A minibinder against thioredoxin-2

The starting design was an 85-residue helical minibinder that sat with its fourth helix against thioredoxin-2 from Comamonadaceae. All structures and binding effects described here came from computation rather than experiment.

Target sequence: MCCLADNGGGPLHLIHSTLNASATPETLRAAGDTLWVVCLCAEWCGACREYRPLFEQVARAHPRFRFAWVDIEDHAELADDFDVETFPTLLVADGSGTRFLGPVLPHAETLARMLGALQPAQAPSPEVQTLLGALAREPGTFEVA

Starting binder sequence: SRTLRSLKDLFERLENGADYSEIYEELREVRDQFRDDVESEEEREIFEGFDRRYQIFRRVYESHPGDYRRLRRLLKILILFIADQ

The early part of helix 4 faced an acidic stretch, where binder R69, R72, R73 and K76 formed salt bridges with target D81, D83, D80 and E85, respectively. Further along, binder I77 lay against target I72 and E73, and binder L80 against target F87. Binder F81 and D84 both touched target W44, and D84 also hydrogen-bonded to the backbone of target G46. From helix 3, binder R53 reached across to pair with target E73.

The first trial was K8R, and predicted binding held steady. This position lay in helix 1, where neither lysine nor arginine made lasting contact with the target. The starting sequence remained the working design.

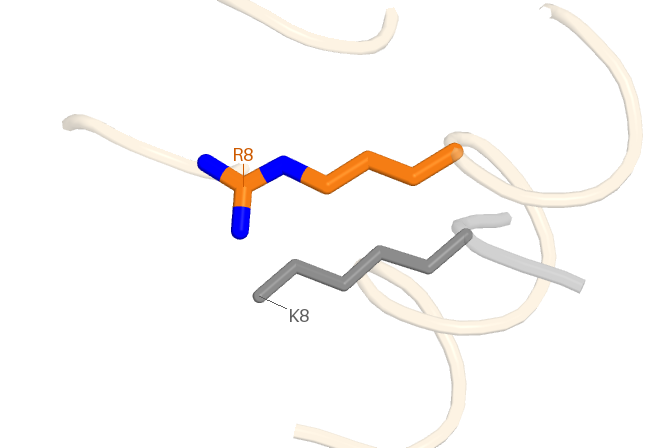
K8R, with no target residue near enough to draw; close-ups show the old side chain in gray, the new in orange and target residues in blue. Dashes in these pictures mark polar contacts in a single prediction; the text counts only contacts that most of the models share.

I77F made for a looser binder in the prediction. Isoleucine had rested on target I72 and E73, whereas the phenylalanine variant could not be placed reliably. The ring may have been too bulky for that spot, and the change was dropped.

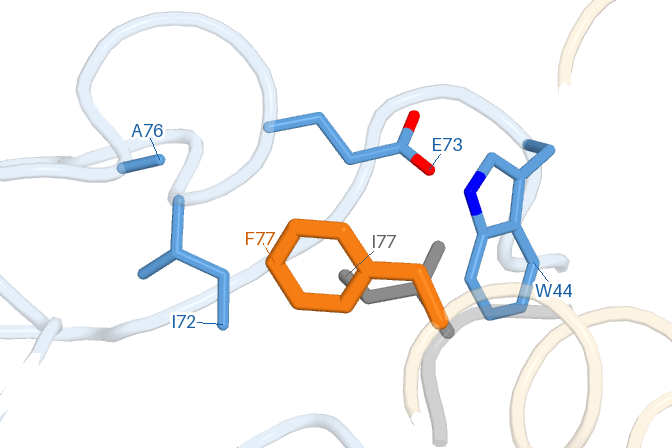
I77F with target W44, I72, E73 and A76.

In the L80V mutant, computed binding was greatly diminished. Leucine had reached F87 in a target loop, but with valine the binder found no dependable position. Valine is a carbon shorter and branches nearer the backbone, so it probably could not span the gap.

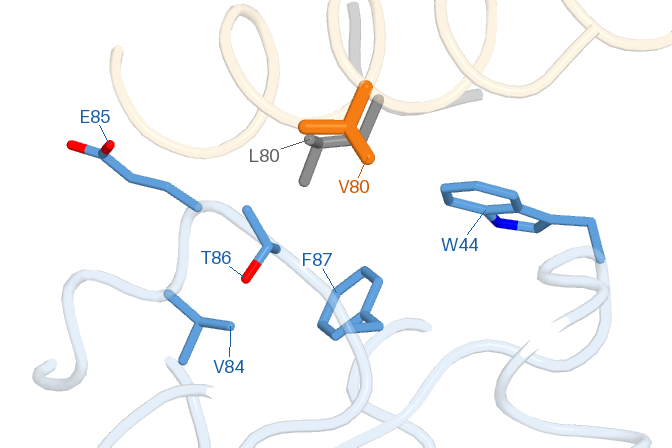
L80V with target W44, V84, E85, T86 and F87.

For R53V, the predicted verdict on binding was much worse. The change removed the salt bridge from helix 3 to target E73, and the arrangement of the complex became uncertain. A short, neutral side chain presumably had nothing to offer that carboxylate, and arginine stayed.

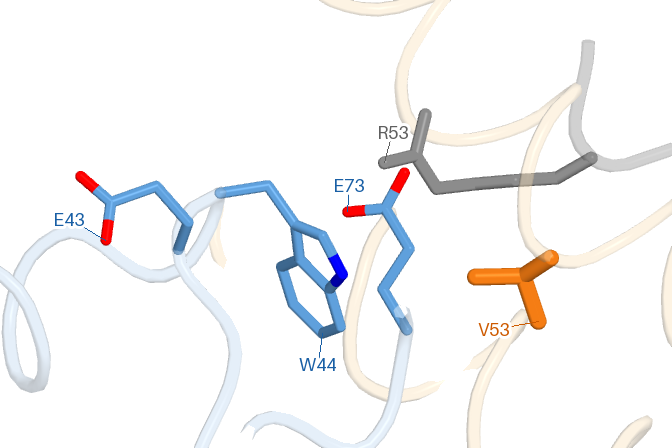
R53V with target E43, W44 and E73.

D84E was expected to bind neither more tightly nor more loosely than the working design. Glutamate kept the contact with target W44 and the hydrogen bond to G46 while also touching C45, and binder L80 picked up W44. These additions brought no clear benefit, and the change was not kept.

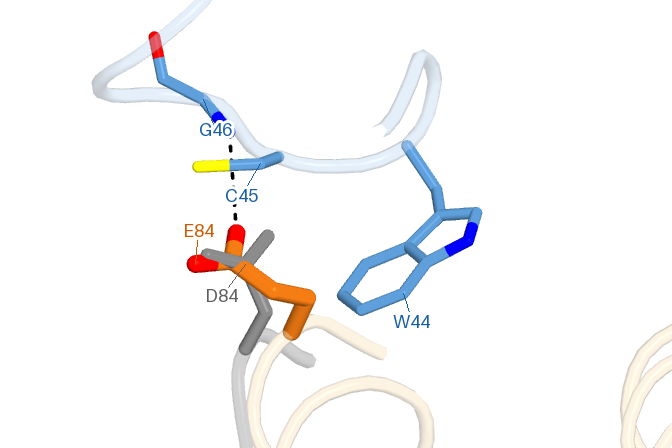
D84E with target W44, C45 and G46.

With F81T, modelled binding fell sharply. Phenylalanine had lain against the indole of target W44, and the threonine variant gave no trustworthy complex. A small, polar side chain was probably a poor cover for that broad ring.

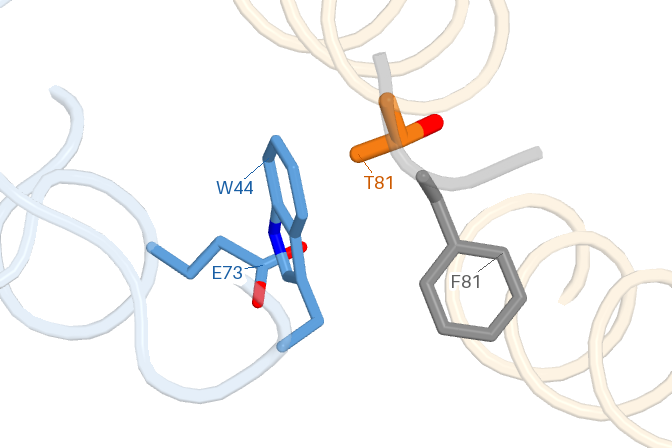
F81T with target W44 and E73.

The computed verdict on F81I was steady binding. Isoleucine took over the contact with target W44, binder L80 also met W44, and binder R69 gained a salt bridge to target D80. An aliphatic side chain apparently sufficed in this background, but the working design kept F81.

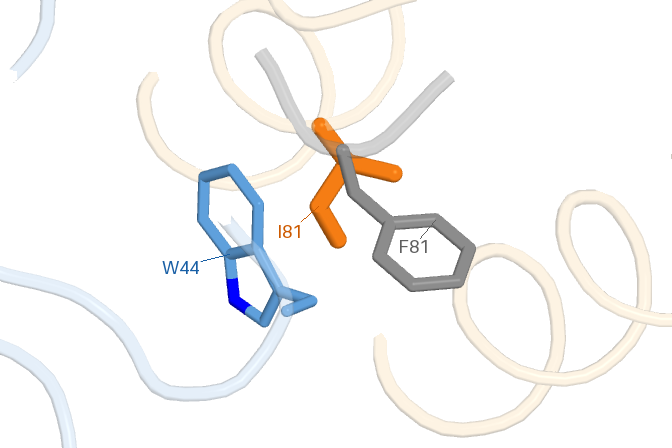
F81I with target W44.

I77R was predicted to make a far looser binder. The contacts with target I72 and E73 gave way to an uncertain placement. Although the surrounding surface was acidic, this position seemed to need a compact hydrocarbon beside I72 more than a positive charge.

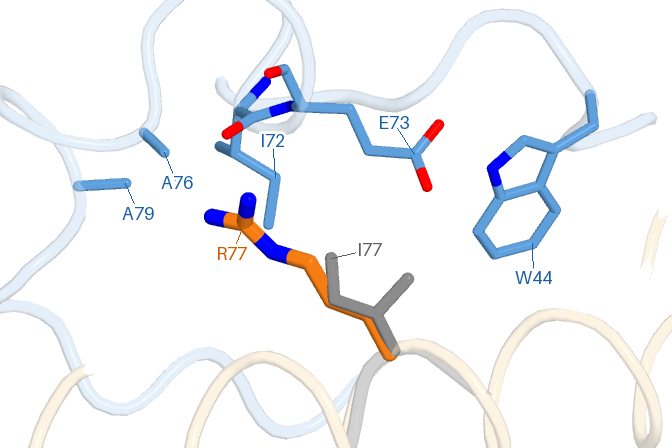
I77R laid onto the earlier design's pose, with target W44, I72, E73, A76 and A79.

The D84L mutant preserved computed binding. Leucine gave up the hydrogen bond to target G46, stayed against W44 and reached F87. Nonpolar contact may have made up for the lost bond, but with no net gain the aspartate was retained.

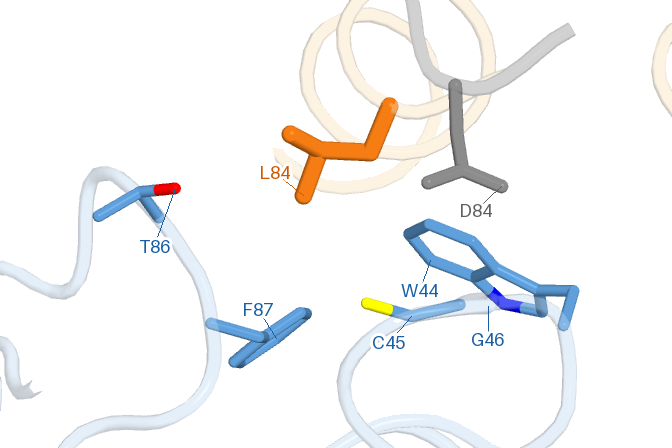
D84L with target W44, C45, G46, T86 and F87.

For I77N, predicted binding worsened greatly. Asparagine is close to isoleucine in size, yet the variant had no well-defined seat on the target. This suggested that the contact with target I72 and E73 depended on nonpolar character as well as fit.

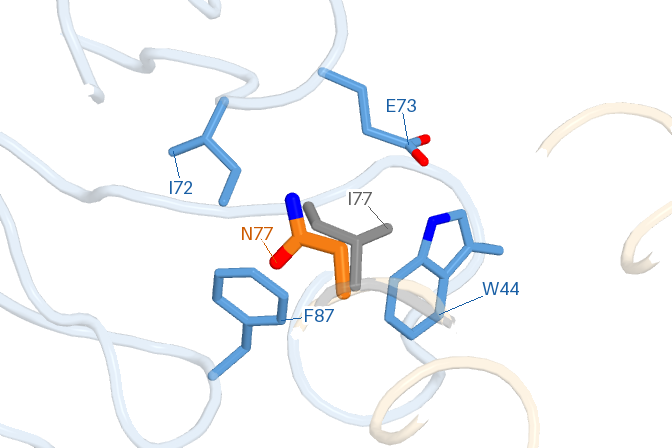
I77N laid onto the earlier design's pose, with target W44, I72, E73 and F87.

K76R gave a tighter binder in the prediction and entered the working design. Lysine had formed a salt bridge with target E85, whereas arginine here simply lay against it, and binder R73 lost its contact with target A76. The broad guanidinium group may suit this acidic loop, but the contacts did not explain the gain.

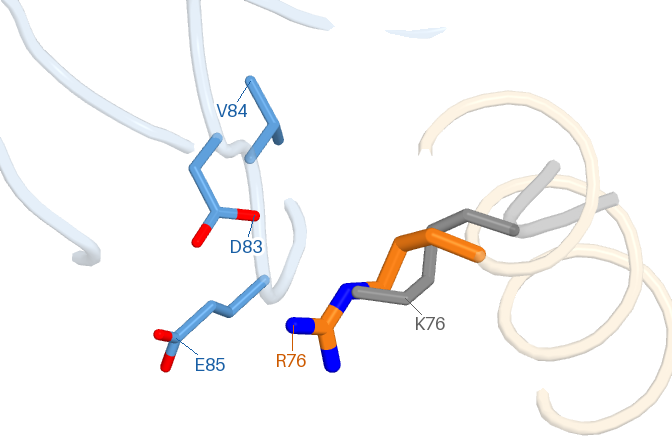
K76R with target D83, V84 and E85.

In the D84P mutant, modelled binding was diminished. In the updated working design, aspartate touched target W44 and C45 and hydrogen-bonded to the G46 backbone, while proline held no persistent contact. Proline cannot make that side-chain bond and may also have distorted the end of helix 4.

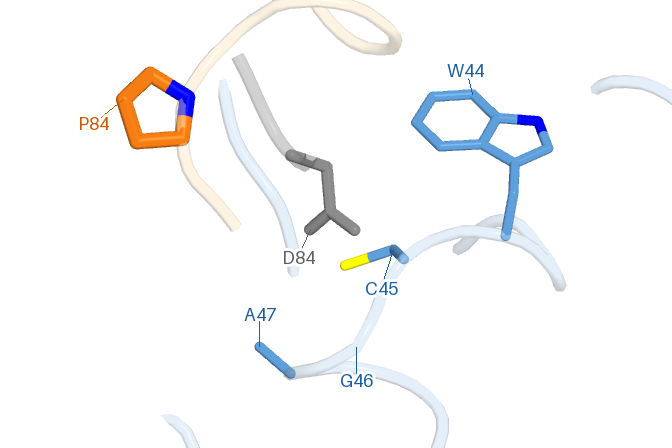
D84P with target W44, C45, G46 and A47.

The predicted verdict on L80I was weaker binding. Leucine by now touched target W44, E85 and F87, and isoleucine kept the first two but exchanged F87 for T86. Binder R73 also stopped resting against target D80, and binder I77 against target I72. As with valine, branching near the backbone seemed a poor fit, so leucine stayed.

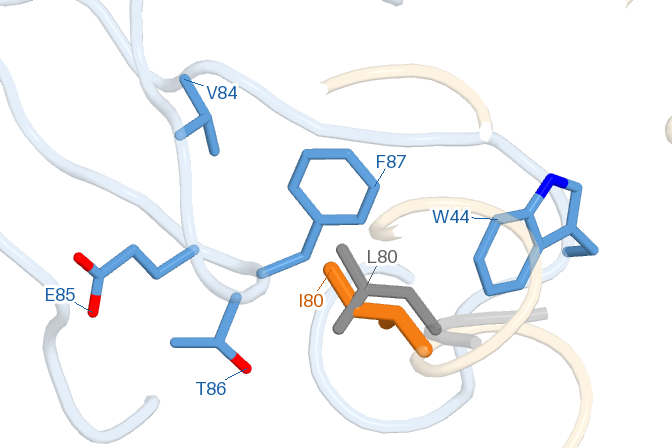
L80I with target W44, V84, E85, T86 and F87.

R53K was computed to bind far more loosely than the working design. Lysine still formed a salt bridge with target E73 and even touched W44, so the contacts left the size of the loss unexplained. Together with R53V, the result suggested a need for arginine's reach or hydrogen-bonding geometry beyond charge alone.

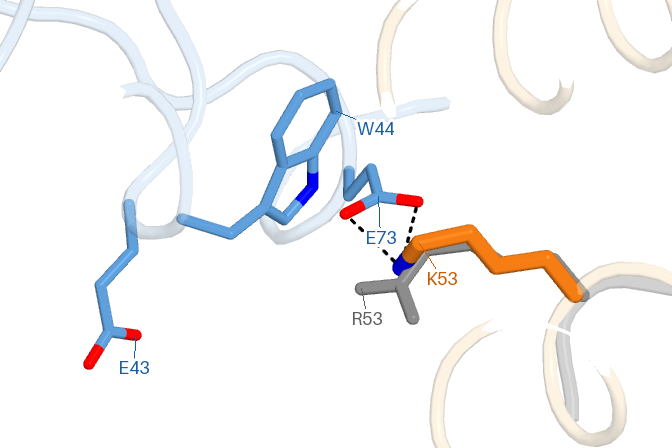
R53K with target E43, W44 and E73.

With I56R, predicted binding was enhanced. Isoleucine at this helix 3 position had not engaged the target consistently, but arginine formed a salt bridge with target E73, and binder I77 regained contact with that glutamate. The longer, charged side chain plausibly gave helix 3 another hold beside R53. The change was carried forward with K76R.

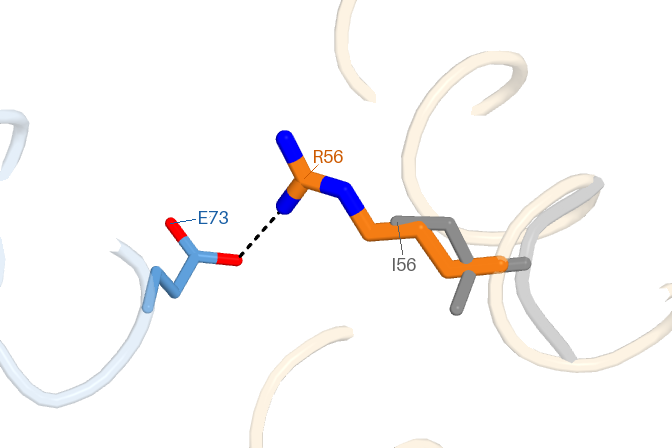
I56R with target E73.

F81I was then tried on the new working design, and computed binding worsened greatly. Phenylalanine still lay against target W44, but this time the isoleucine variant could not be positioned with confidence. The contacts did not show why a change tolerated earlier was so costly after K76R and I56R. Its effect apparently depended on the rest of the interface, and F81 stayed.

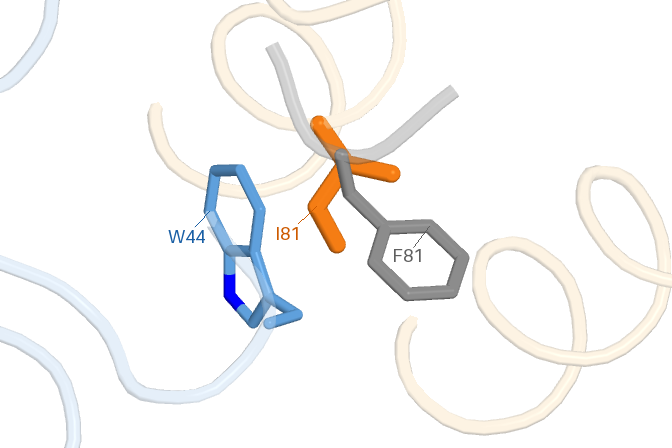
F81I with target W44.

R70N was expected to loosen binding. In the working design, this helix 4 arginine formed a salt bridge with target D80. Asparagine still touched D80 but could not pair with its charge, which probably accounted for the loss, and the change was set aside.

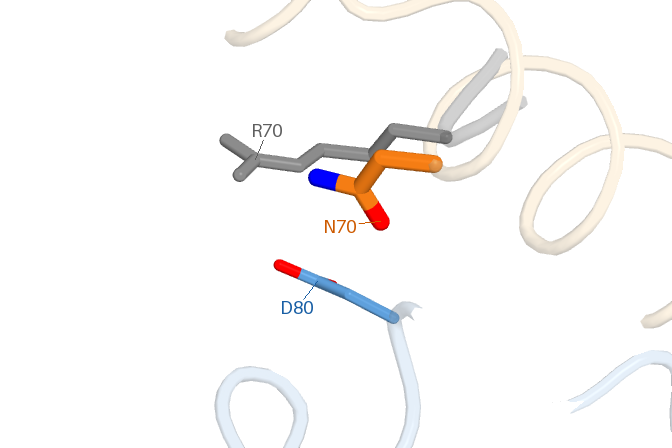
R70N with target D80.

In the R73F mutant, predicted binding was greatly enhanced. Arginine had touched target A79 and paired with D80, whereas phenylalanine spread across target I72, A76, A79 and D80. Binder R53, R69 and R70 also gained close contacts with target E73, D80 and A76, respectively. The ring seemed to cover a nonpolar patch among the acids, worth more than the salt bridge it replaced, and it joined the working design.

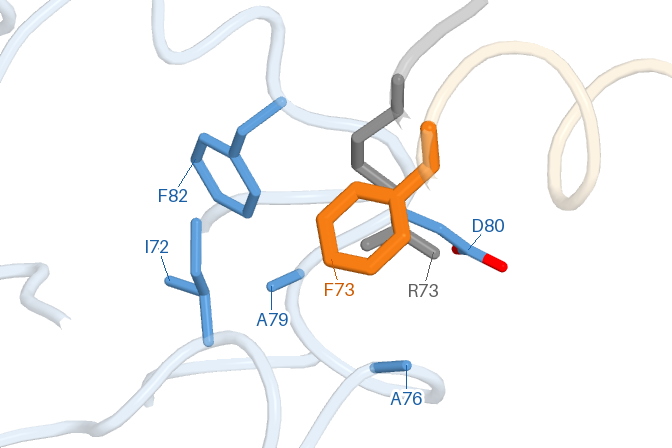
R73F with target I72, A76, A79, D80 and F82.

For I77W, the modelled verdict on binding was much worse. Isoleucine had fitted against target I72 and E73, and with tryptophan no reliable complex emerged. As with phenylalanine here, excess bulk was a likely cause, and isoleucine was retained.

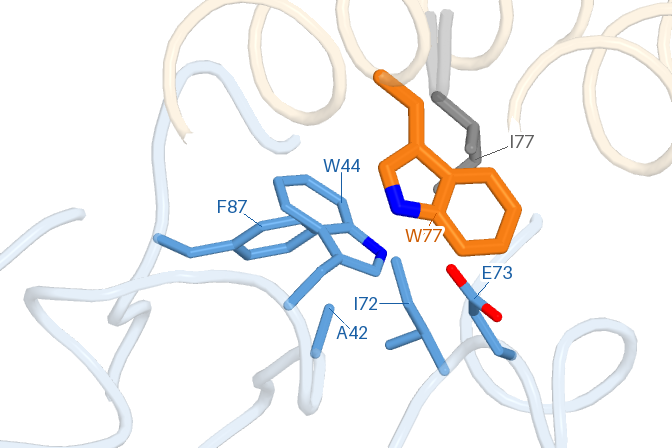
I77W with target A42, W44, I72, E73 and F87.

The best design overall carried K76R, I56R and R73F. It was predicted to bind far better than the start, with a confidently modelled interface in which binder R76 now formed salt bridges with target D83 and E85 and also touched V84.

Final binder sequence: SRTLRSLKDLFERLENGADYSEIYEELREVRDQFRDDVESEEEREIFEGFDRRYQRFRRVYESHPGDYRRLRFLLRILILFIADQ

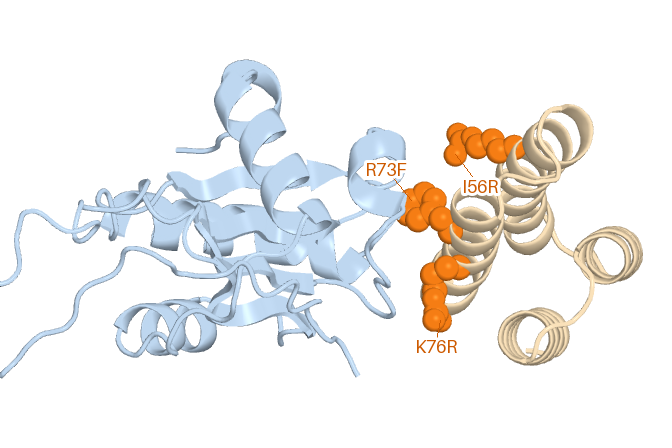
The whole final complex, with the target pale blue, the binder pale orange and the side chains that differ from the start as orange spheres.

Against this target, the predictions favored a closely fitted nonpolar strip on helix 4, bordered by arginines. The strip called for phenylalanine at binder position 73 over target I72, A76 and A79, isoleucine at 77 against target I72 and E73, leucine at 80 reaching target F87, and phenylalanine at 81 on target W44. Around it, arginine was preferred at binder positions 53 and 56 for target E73, at 70 for target D80, and at 76 for target D83 and E85. Binder R69 and R72 also paired with target acids, though neither was varied. Position 84 was more forgiving, accepting aspartate, glutamate or leucine in the starting background.

The changes to avoid, by these predictions, were aromatic, polar or charged side chains at 77, valine or isoleucine at 80, loss of the charge at 70, and proline at 84. Smaller side chains at 81 were at best neutral, and at 53 even lysine was no substitute for arginine.